# Designing a minibinder around a tyrosine on a plasmid stabilization protein

A tyrosine on a lysine-rich helix was the landmark of this binding site, with hydrophobic residues beside it and a strand nearby. The target was a plasmid stabilization protein from the Parcubacteria group, or possibly one domain of it, and the binder was an 89-residue minibinder. All structures and effects described here came from prediction and may not reflect real binding.

Target sequence: MSLDANWELSVDPKVYKELSKIPKDYADKIIGVIESLAFDPYAGDIEKIKDEQCVWRRRVGRYRIFYELYPDSKLVSVFHIEIRGSKTY

Starting binder: MFNFSREELEEMLSIARELKENGSIAEAISSNSGSMFRLRRAYIRLGYLVARLFDDDDDDDIDEEEFESFFREKEDDLIEVLEEMLREQ

Here is the predicted structure of the unmutated complex.
Amino acid sequence: MSLDANWELSVDPKVYKELSKIPKDYADKIIGVIESLAFDPYAGDIEKIKDEQCVWRRRVGRYRIFYELYPDSKLVSVFHIEIRGSKTY
Amino acid sequence: MFNFSREELEEMLSIARELKENGSIAEAISSNSGSMFRLRRAYIRLGYLVARLFDDDDDDDIDEEEFESFFREKEDDLIEVLEEMLREQ
């Protein structure tokens, strides 16, 4: 068990704007999950994206958090939030 | 409305004041080794809050410099909102 964050966490500003369009209760939950990535980016309902070397997806309800993992430098870079079933391209 | 505890709000307010006095958000995050977890958590929540409350633009194409400038433009308003949220606890 680690009480200290071991990973550097970076959040693309686009993500803050995406979160601002999500209902507050869900956004609060997603923020908590994003923060937890600094402690363990491999926890939870995650999937490594096929055909991408560094990209992972973590499911939180009907939302998906996309982030890049760089284990050698201990960096997690969150770059996108997606709602399941959205028609937005 | 927001599901921040009193302790979380106090930490957010403390960090918001520190960021206002001592430099850019990106610089504080990248150079603050002594309190990285505390600053990282508060910064994510502050970035989300400022976007939720003051950003009405649908355009997700924003870079770090633009978001930091926006954050600094709204930092006094953000502090005021945090103080009010604490009063209502």

The tyrosine was target Y16. In the starting model, the binder's third helix lay across the site, an aspartate-rich loop ran past target K17 and K21, and the fourth helix reached target P13 and Y16. Every mutation below was in the binder, and each variant was built from and compared with the current lead, initially the starting design.

## The acidic loop and the third helix

The D63E variant, modelled with the target, was seemingly a much weaker binder, with no reliable docked position. Binder D63, a loop residue, had only grazed target P13. The mutation kept the charge and added one methylene, and so marginal a contact did not explain the loss.

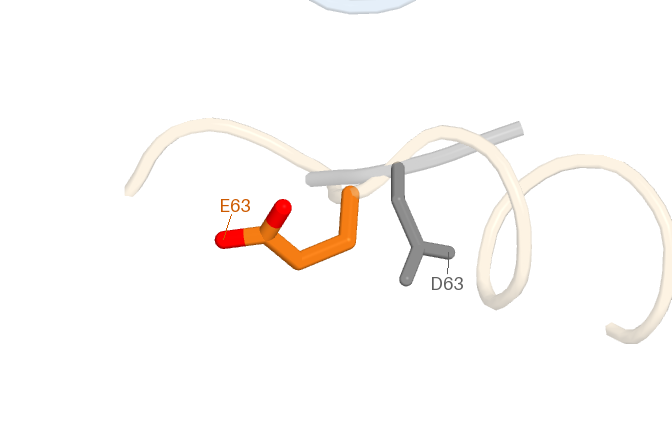
Binder D63E, with the old side chain gray and the new one orange; target residues, blue in these close-ups, are too distant to appear here. The close-ups each come from a single predicted structure, whose polar contacts are dashed; the description keeps to bonds found in a majority of the models.

For binding to the target, Y43F+D57G was predicted to be severely detrimental, leaving no trustworthy complex. Binder Y43, on helix 3, had lightly brushed target Y16, while loop residue D57 had formed a salt bridge with target K17. Glycine removed that charge and probably loosened the loop, although the missing tyrosine hydroxyl could also have mattered.

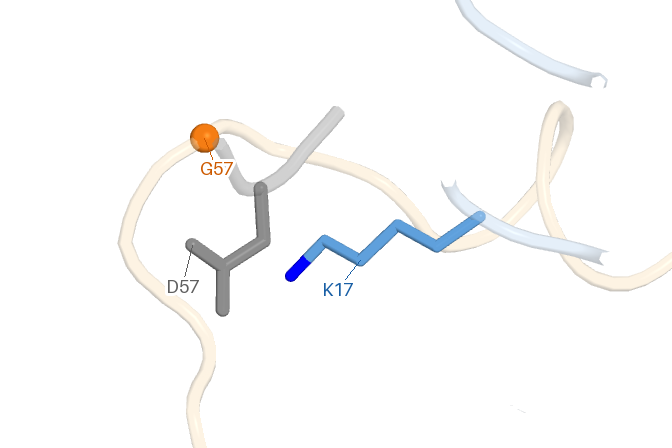
Binder D57G beside target K17.

Against the current lead, F37I+R52H underperformed badly in the prediction and could not be placed with confidence. Both positions lay on helix 3. Binder F37 had packed against target F39, and R52 had hydrogen-bonded to the backbone of target L19, S20 and I22 while resting against S20 and K24. Histidine lacks arginine's reach and array of hydrogen-bond donors, a plausible cause that this pair could not isolate.

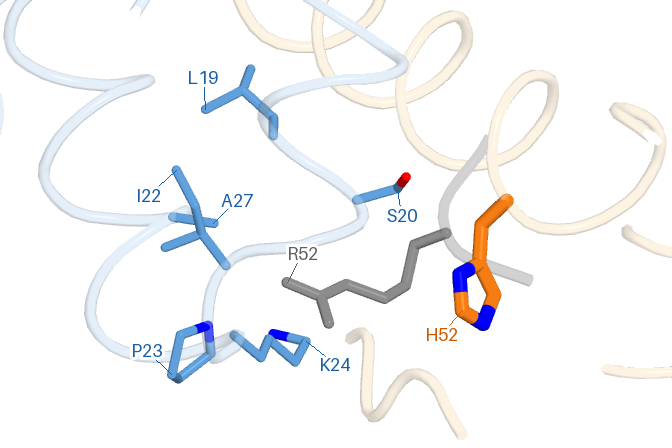
Binder R52H with target L19, S20, I22 and K24.

Carrying Y48K+D59A, the binder was expected to bind far worse, and its docking became uncertain. Binder Y48, on helix 3, had covered a hydrophobic patch of target L19, A27 and I31, where a charged lysine would presumably sit poorly. Loop residue D59 had made a backbone hydrogen bond with target K17, so either mutation could have contributed.

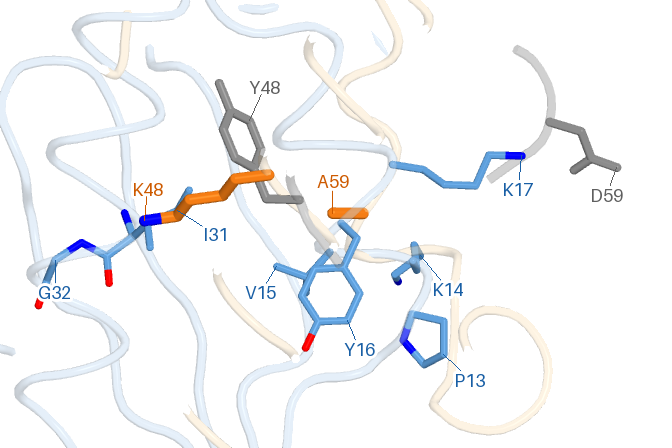
Binder Y48K+D59A, overlaid on the earlier pose, near target Y16, K17 and I31.

## Around the target's lysines and proline

When it came to D58E, predicted binding improved, and this variant became the current lead. Aspartate and glutamate at this loop position both made a backbone hydrogen bond with target K21. A longer acidic side chain may have suited the lysine-rich surroundings, but no new contact at this position accounted for the gain.

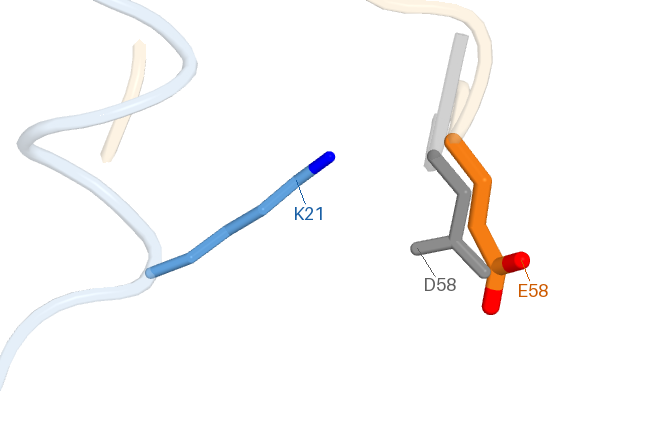
Binder D58E beside target K21.

The Y48F+D55W variant appeared to be a weaker binder in the model. Binder F48 still covered target L19, A27 and I31, but W55 merely packed against target K17, where the loop aspartate had formed a salt bridge. Binder D57 took up a bridge to that lysine. Elsewhere, binder M1, R52 and I62 lost their respective contacts with target K24, L19 and P13, suggesting a small disturbance across the interface.

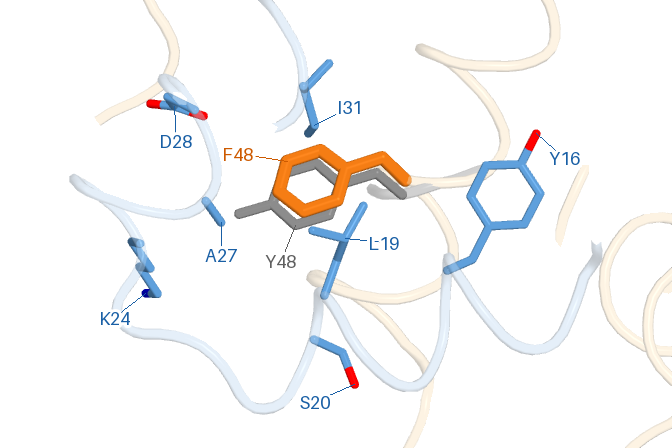
Binder Y48F with target L19, A27 and I31.

N3K+E64Y was computed to be highly detrimental to binding, and no dependable pose emerged. In the current lead, binder N3, near the amino terminus, had hydrogen-bonded to target D25, and E64, on helix 4, had packed against target P13. Lysine beside aspartate and tyrosine against proline are both reasonable pairings, so simple chemistry did not explain the result.

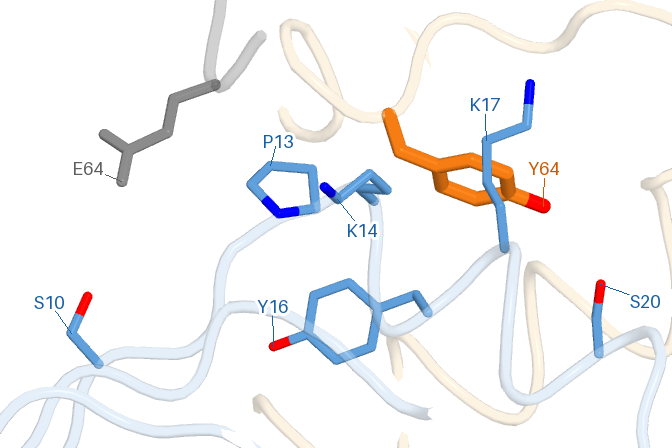
Binder E64Y, overlaid on the earlier pose, near target S10, P13 and Y16.

D56K fell far short of the current lead in the prediction, with no convincing placement on the target. Binder D56 had made no lasting contact from the acidic loop. Reversing a charge near target lysines might have been unfavorable, but with no direct interaction lost, the cause remained unclear.

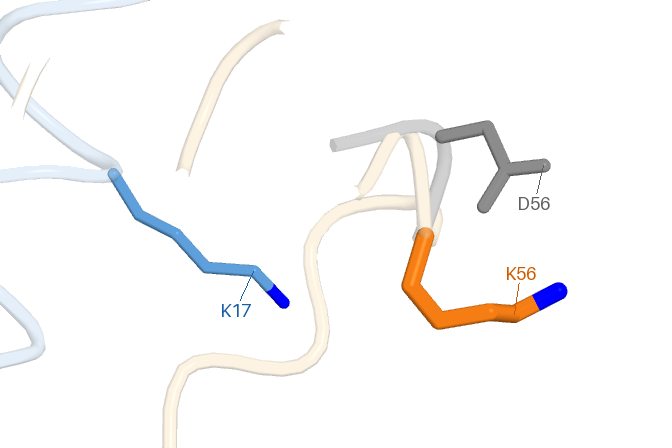
Binder D56K near target K17.

With E58R+E64Q, the binder was predicted to bind worse than the current lead. Binder Q64 packed against target P13 as the glutamate had. R58, however, gave up the backbone hydrogen bond with target K21 and only skimmed K17, while binder D57 lost its backbone hydrogen bond with K17. Both mutations removed negative charge, which may have weakened attraction to this basic helix.

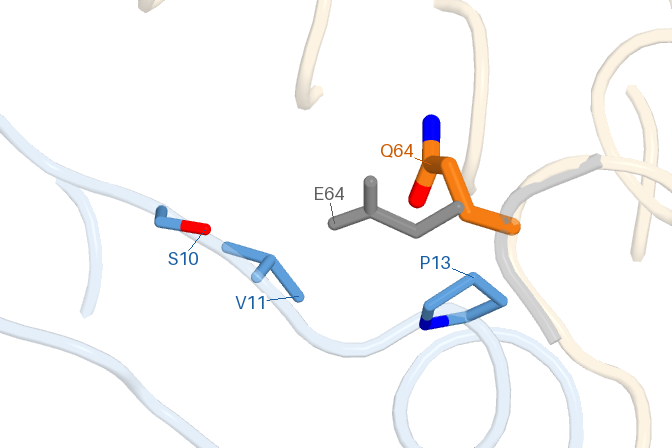
Binder E64Q with target S10, V11 and P13.

## Along the third helix and its neighbors

As for F37H+G47A, modelled binding got better, and both helix 3 mutations passed into the current lead. Binder F37 had packed against target A5, A38 and F39, whereas H37 rested against target N6 and hydrogen-bonded to it. Binder A47 packed onto target Y16, which glycine had scarcely reached. Alanine also favors helices more than glycine does, but the credit could not be divided between the mutations.

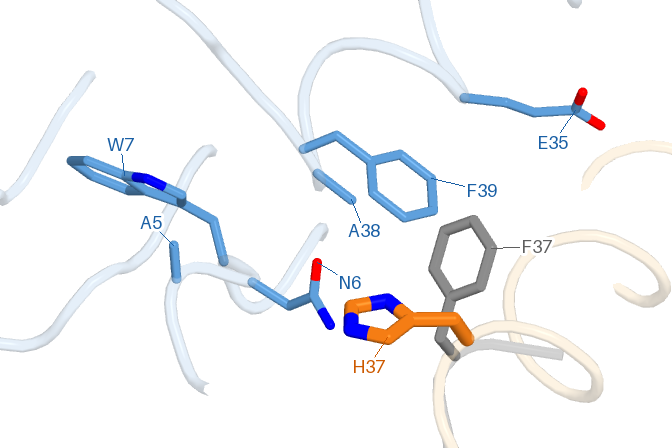
Binder F37H among target A5, N6, A38 and F39.

The R41M+D56K variant was seemingly a stronger binder in the model and became the current lead. On helix 3, binder M41 packed against target E35 as arginine had, and K56 remained without a stable contact. Binder H37 exchanged its packing on target N6 for F39, D60 gained packing on target E18, and R40 and I44 stopped packing on target L9.

These shifts offered no simple explanation. D56K alone had fared very badly in an earlier lead, so its effect evidently depended on the rest of the sequence, or was outweighed here.

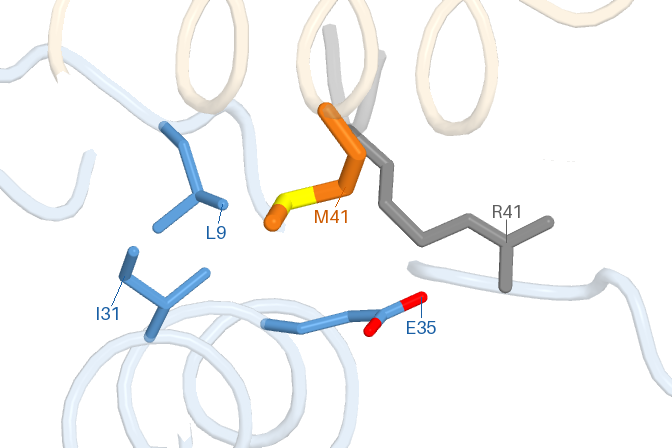
Binder R41M with target L9, I31 and E35.

I44L+D60G had a detrimental effect on computed binding. Leucine kept binder I44's packing from helix 3 onto target V11 and Y16. Glycine, however, surrendered loop residue D60's salt bridge with target K21 and its packing on K17 and E18, although it also ended a like-charge approach to E18. Binder A51 lost contact with target Y16, and F67 with P13. New contacts from binder H37, R45 and D57 apparently did not compensate.

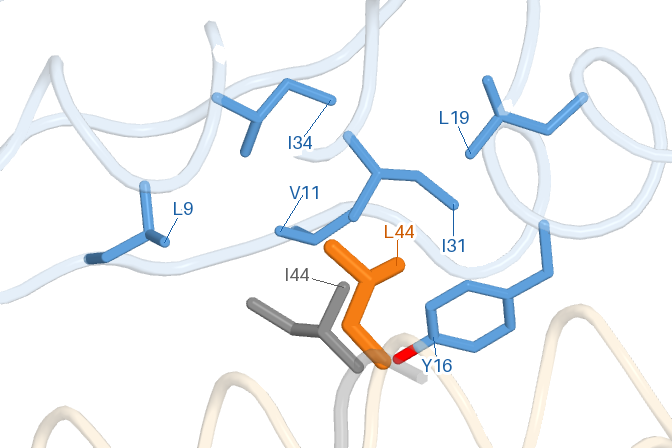
Binder I44L with target L9, V11 and Y16.

Set beside the current lead, E27A+R52Y performed far worse computationally and yielded no credible complex. Binder E27, on helix 2, had no persistent target contact, whereas R52 had still been bonded to the backbone of target L19, S20 and I22. A rigid ring with one hydroxyl could hardly reproduce those bonds, making R52Y the likelier cause, though not a proven one.

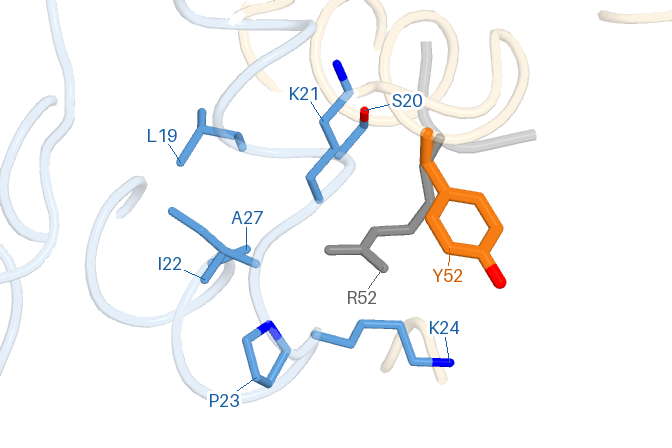
Binder R52Y, overlaid on the earlier pose, near target L19, S20, I22 and K24.

Carrying R40T, the binder was expected to bind much like the current lead, which was retained. Binder R40 had reached from helix 3 to hydrogen-bond with the backbone of target L9, on the strand, and the shorter threonine only just touched that residue. The bond thus seemed dispensable, or threonine offset its loss in some other way.

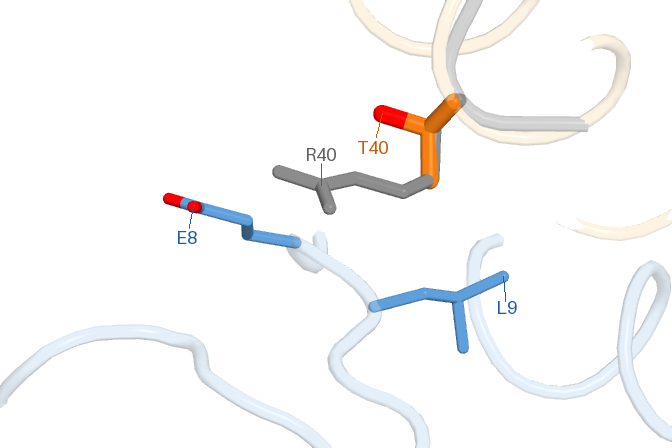
Binder R40T beside target E8 and L9.

When it came to N3Q+R45V, predicted binding worsened and the binder docked differently. Binder N3 had only brushed target D25 and D28, but R45, on helix 3, had formed a salt bridge with target E35. Neither replacement held a consistent contact. Losing the bridge may have let the helix shift, although the altered pose made attribution uncertain.

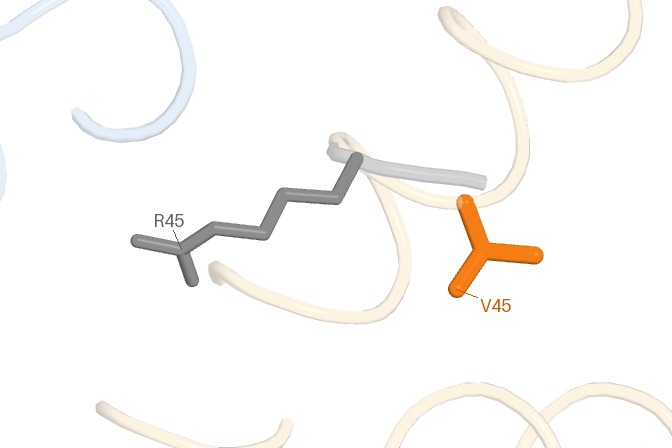
Binder R45V, with the old binder overlaid on the new pose and no target residue near enough to draw.

## The fourth helix and the rim of the site

In the modelled complex, I79L looked like a much weaker binder. Neither side chain at this helix 4 position held a contact with the target. Binder E58 lost its backbone hydrogen bond with target K21 and D60 its packing on K17, while I44 gained contact with target L9 and D57 with K17. Altered packing within the binder might have been responsible, but the contacts did not explain so large a drop.

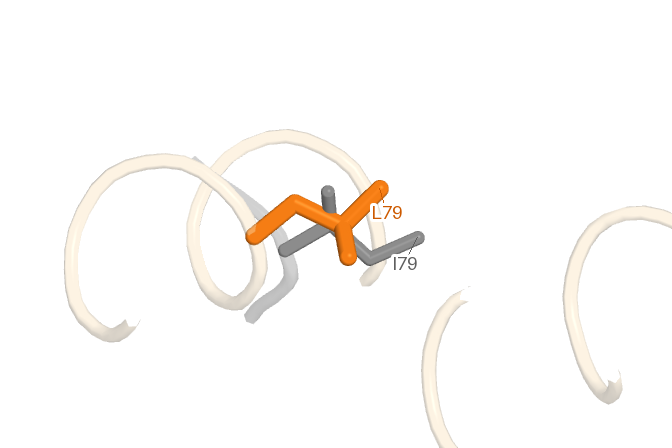
Binder I79L, with no target residue close enough to show.

For predicted binding, D55M+F70A was detrimental. Binder M55 kept the packing on target K17 but could not form the aspartate's salt bridge. Position 70, on helix 4, had no regular target contact before or after, though removing a ring could have weakened the binder's own packing. Binder A51 and K56 gained contacts with target K17, while D59 and D60 lost contacts there and E58 lost its bond with K21.

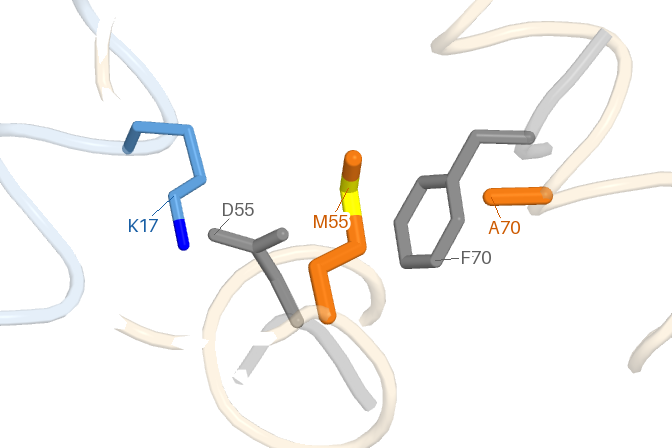
Binder D55M+F70A with target K17.

R52A underperformed the current lead by a wide predicted margin, leaving the binder without a reliable pose. Alanine could neither bond to the backbone of target L19, S20 and I22 nor extend along S20 and K24. This single mutation isolated the importance of binder R52, in agreement with the histidine and tyrosine variants. Its guanidinium probably capped the end of the target helix, where backbone carbonyls lack their usual partners.

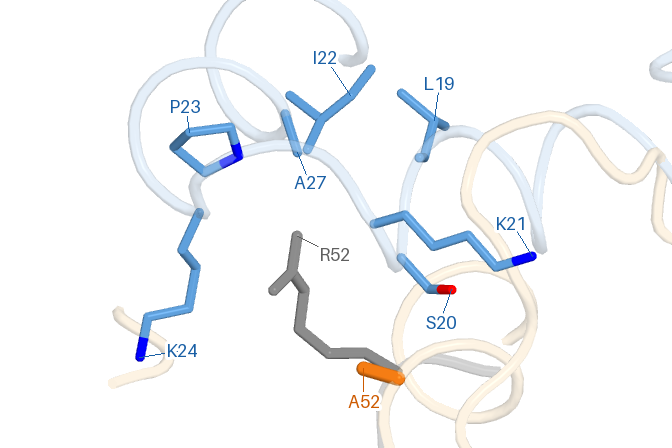
Binder R52A, overlaid on the earlier pose, near target L19, S20, I22 and K24.

## What this target asked of a binder

The best design carried F37H+R41M+G47A+D56K+D58E. It was predicted to bind far better than the starting design, with a confidently modelled interface.

Final binder: MFNFSREELEEMLSIARELKENGSIAEAISSNSGSMHRLRMAYIRLAYLVARLFDKDEDDDIDEEEFESFFREKEDDLIEVLEEMLREQ

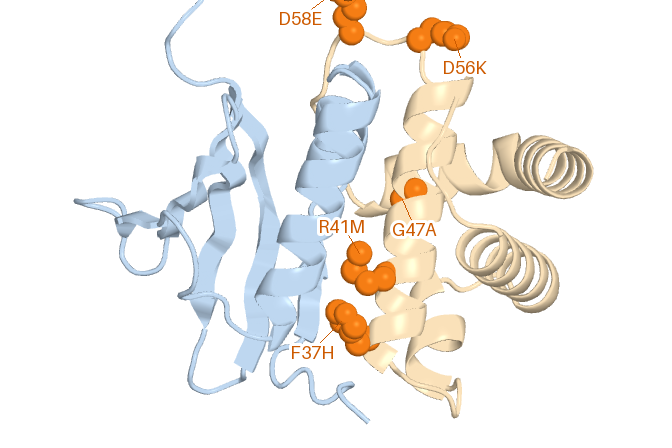
The final complex, with the target pale blue, the binder pale orange and the mutated side chains as orange spheres.

The predictions favored a helix presenting arginine at binder position 52 to the backbone of target L19, S20 and I22. Alongside it, binder Y48 covered target L19, A27 and I31, while Y43, I44, the small A47 and A51, and F67 surrounded target Y16. Binder R45 paired with target E35, and the favored design had H37 and M41 nearby, each introduced with another mutation. Position 40 tolerated threonine.

The models also favored a largely acidic loop against target K17 and K21, with aspartates at binder positions 55 and 60 for salt bridges and glutamate at 58. Lysine at 56 was accepted only in combination with other changes.

The clearest thing to avoid was replacing binder R52. Variants that put charge on the hydrophobic patch, removed R45 or stripped acids contacting the target's lysines also fared worse in the predictions, although all involved paired mutations. Finally, D63E and I79L showed that even conservative changes with little or no target contact could be costly in the model.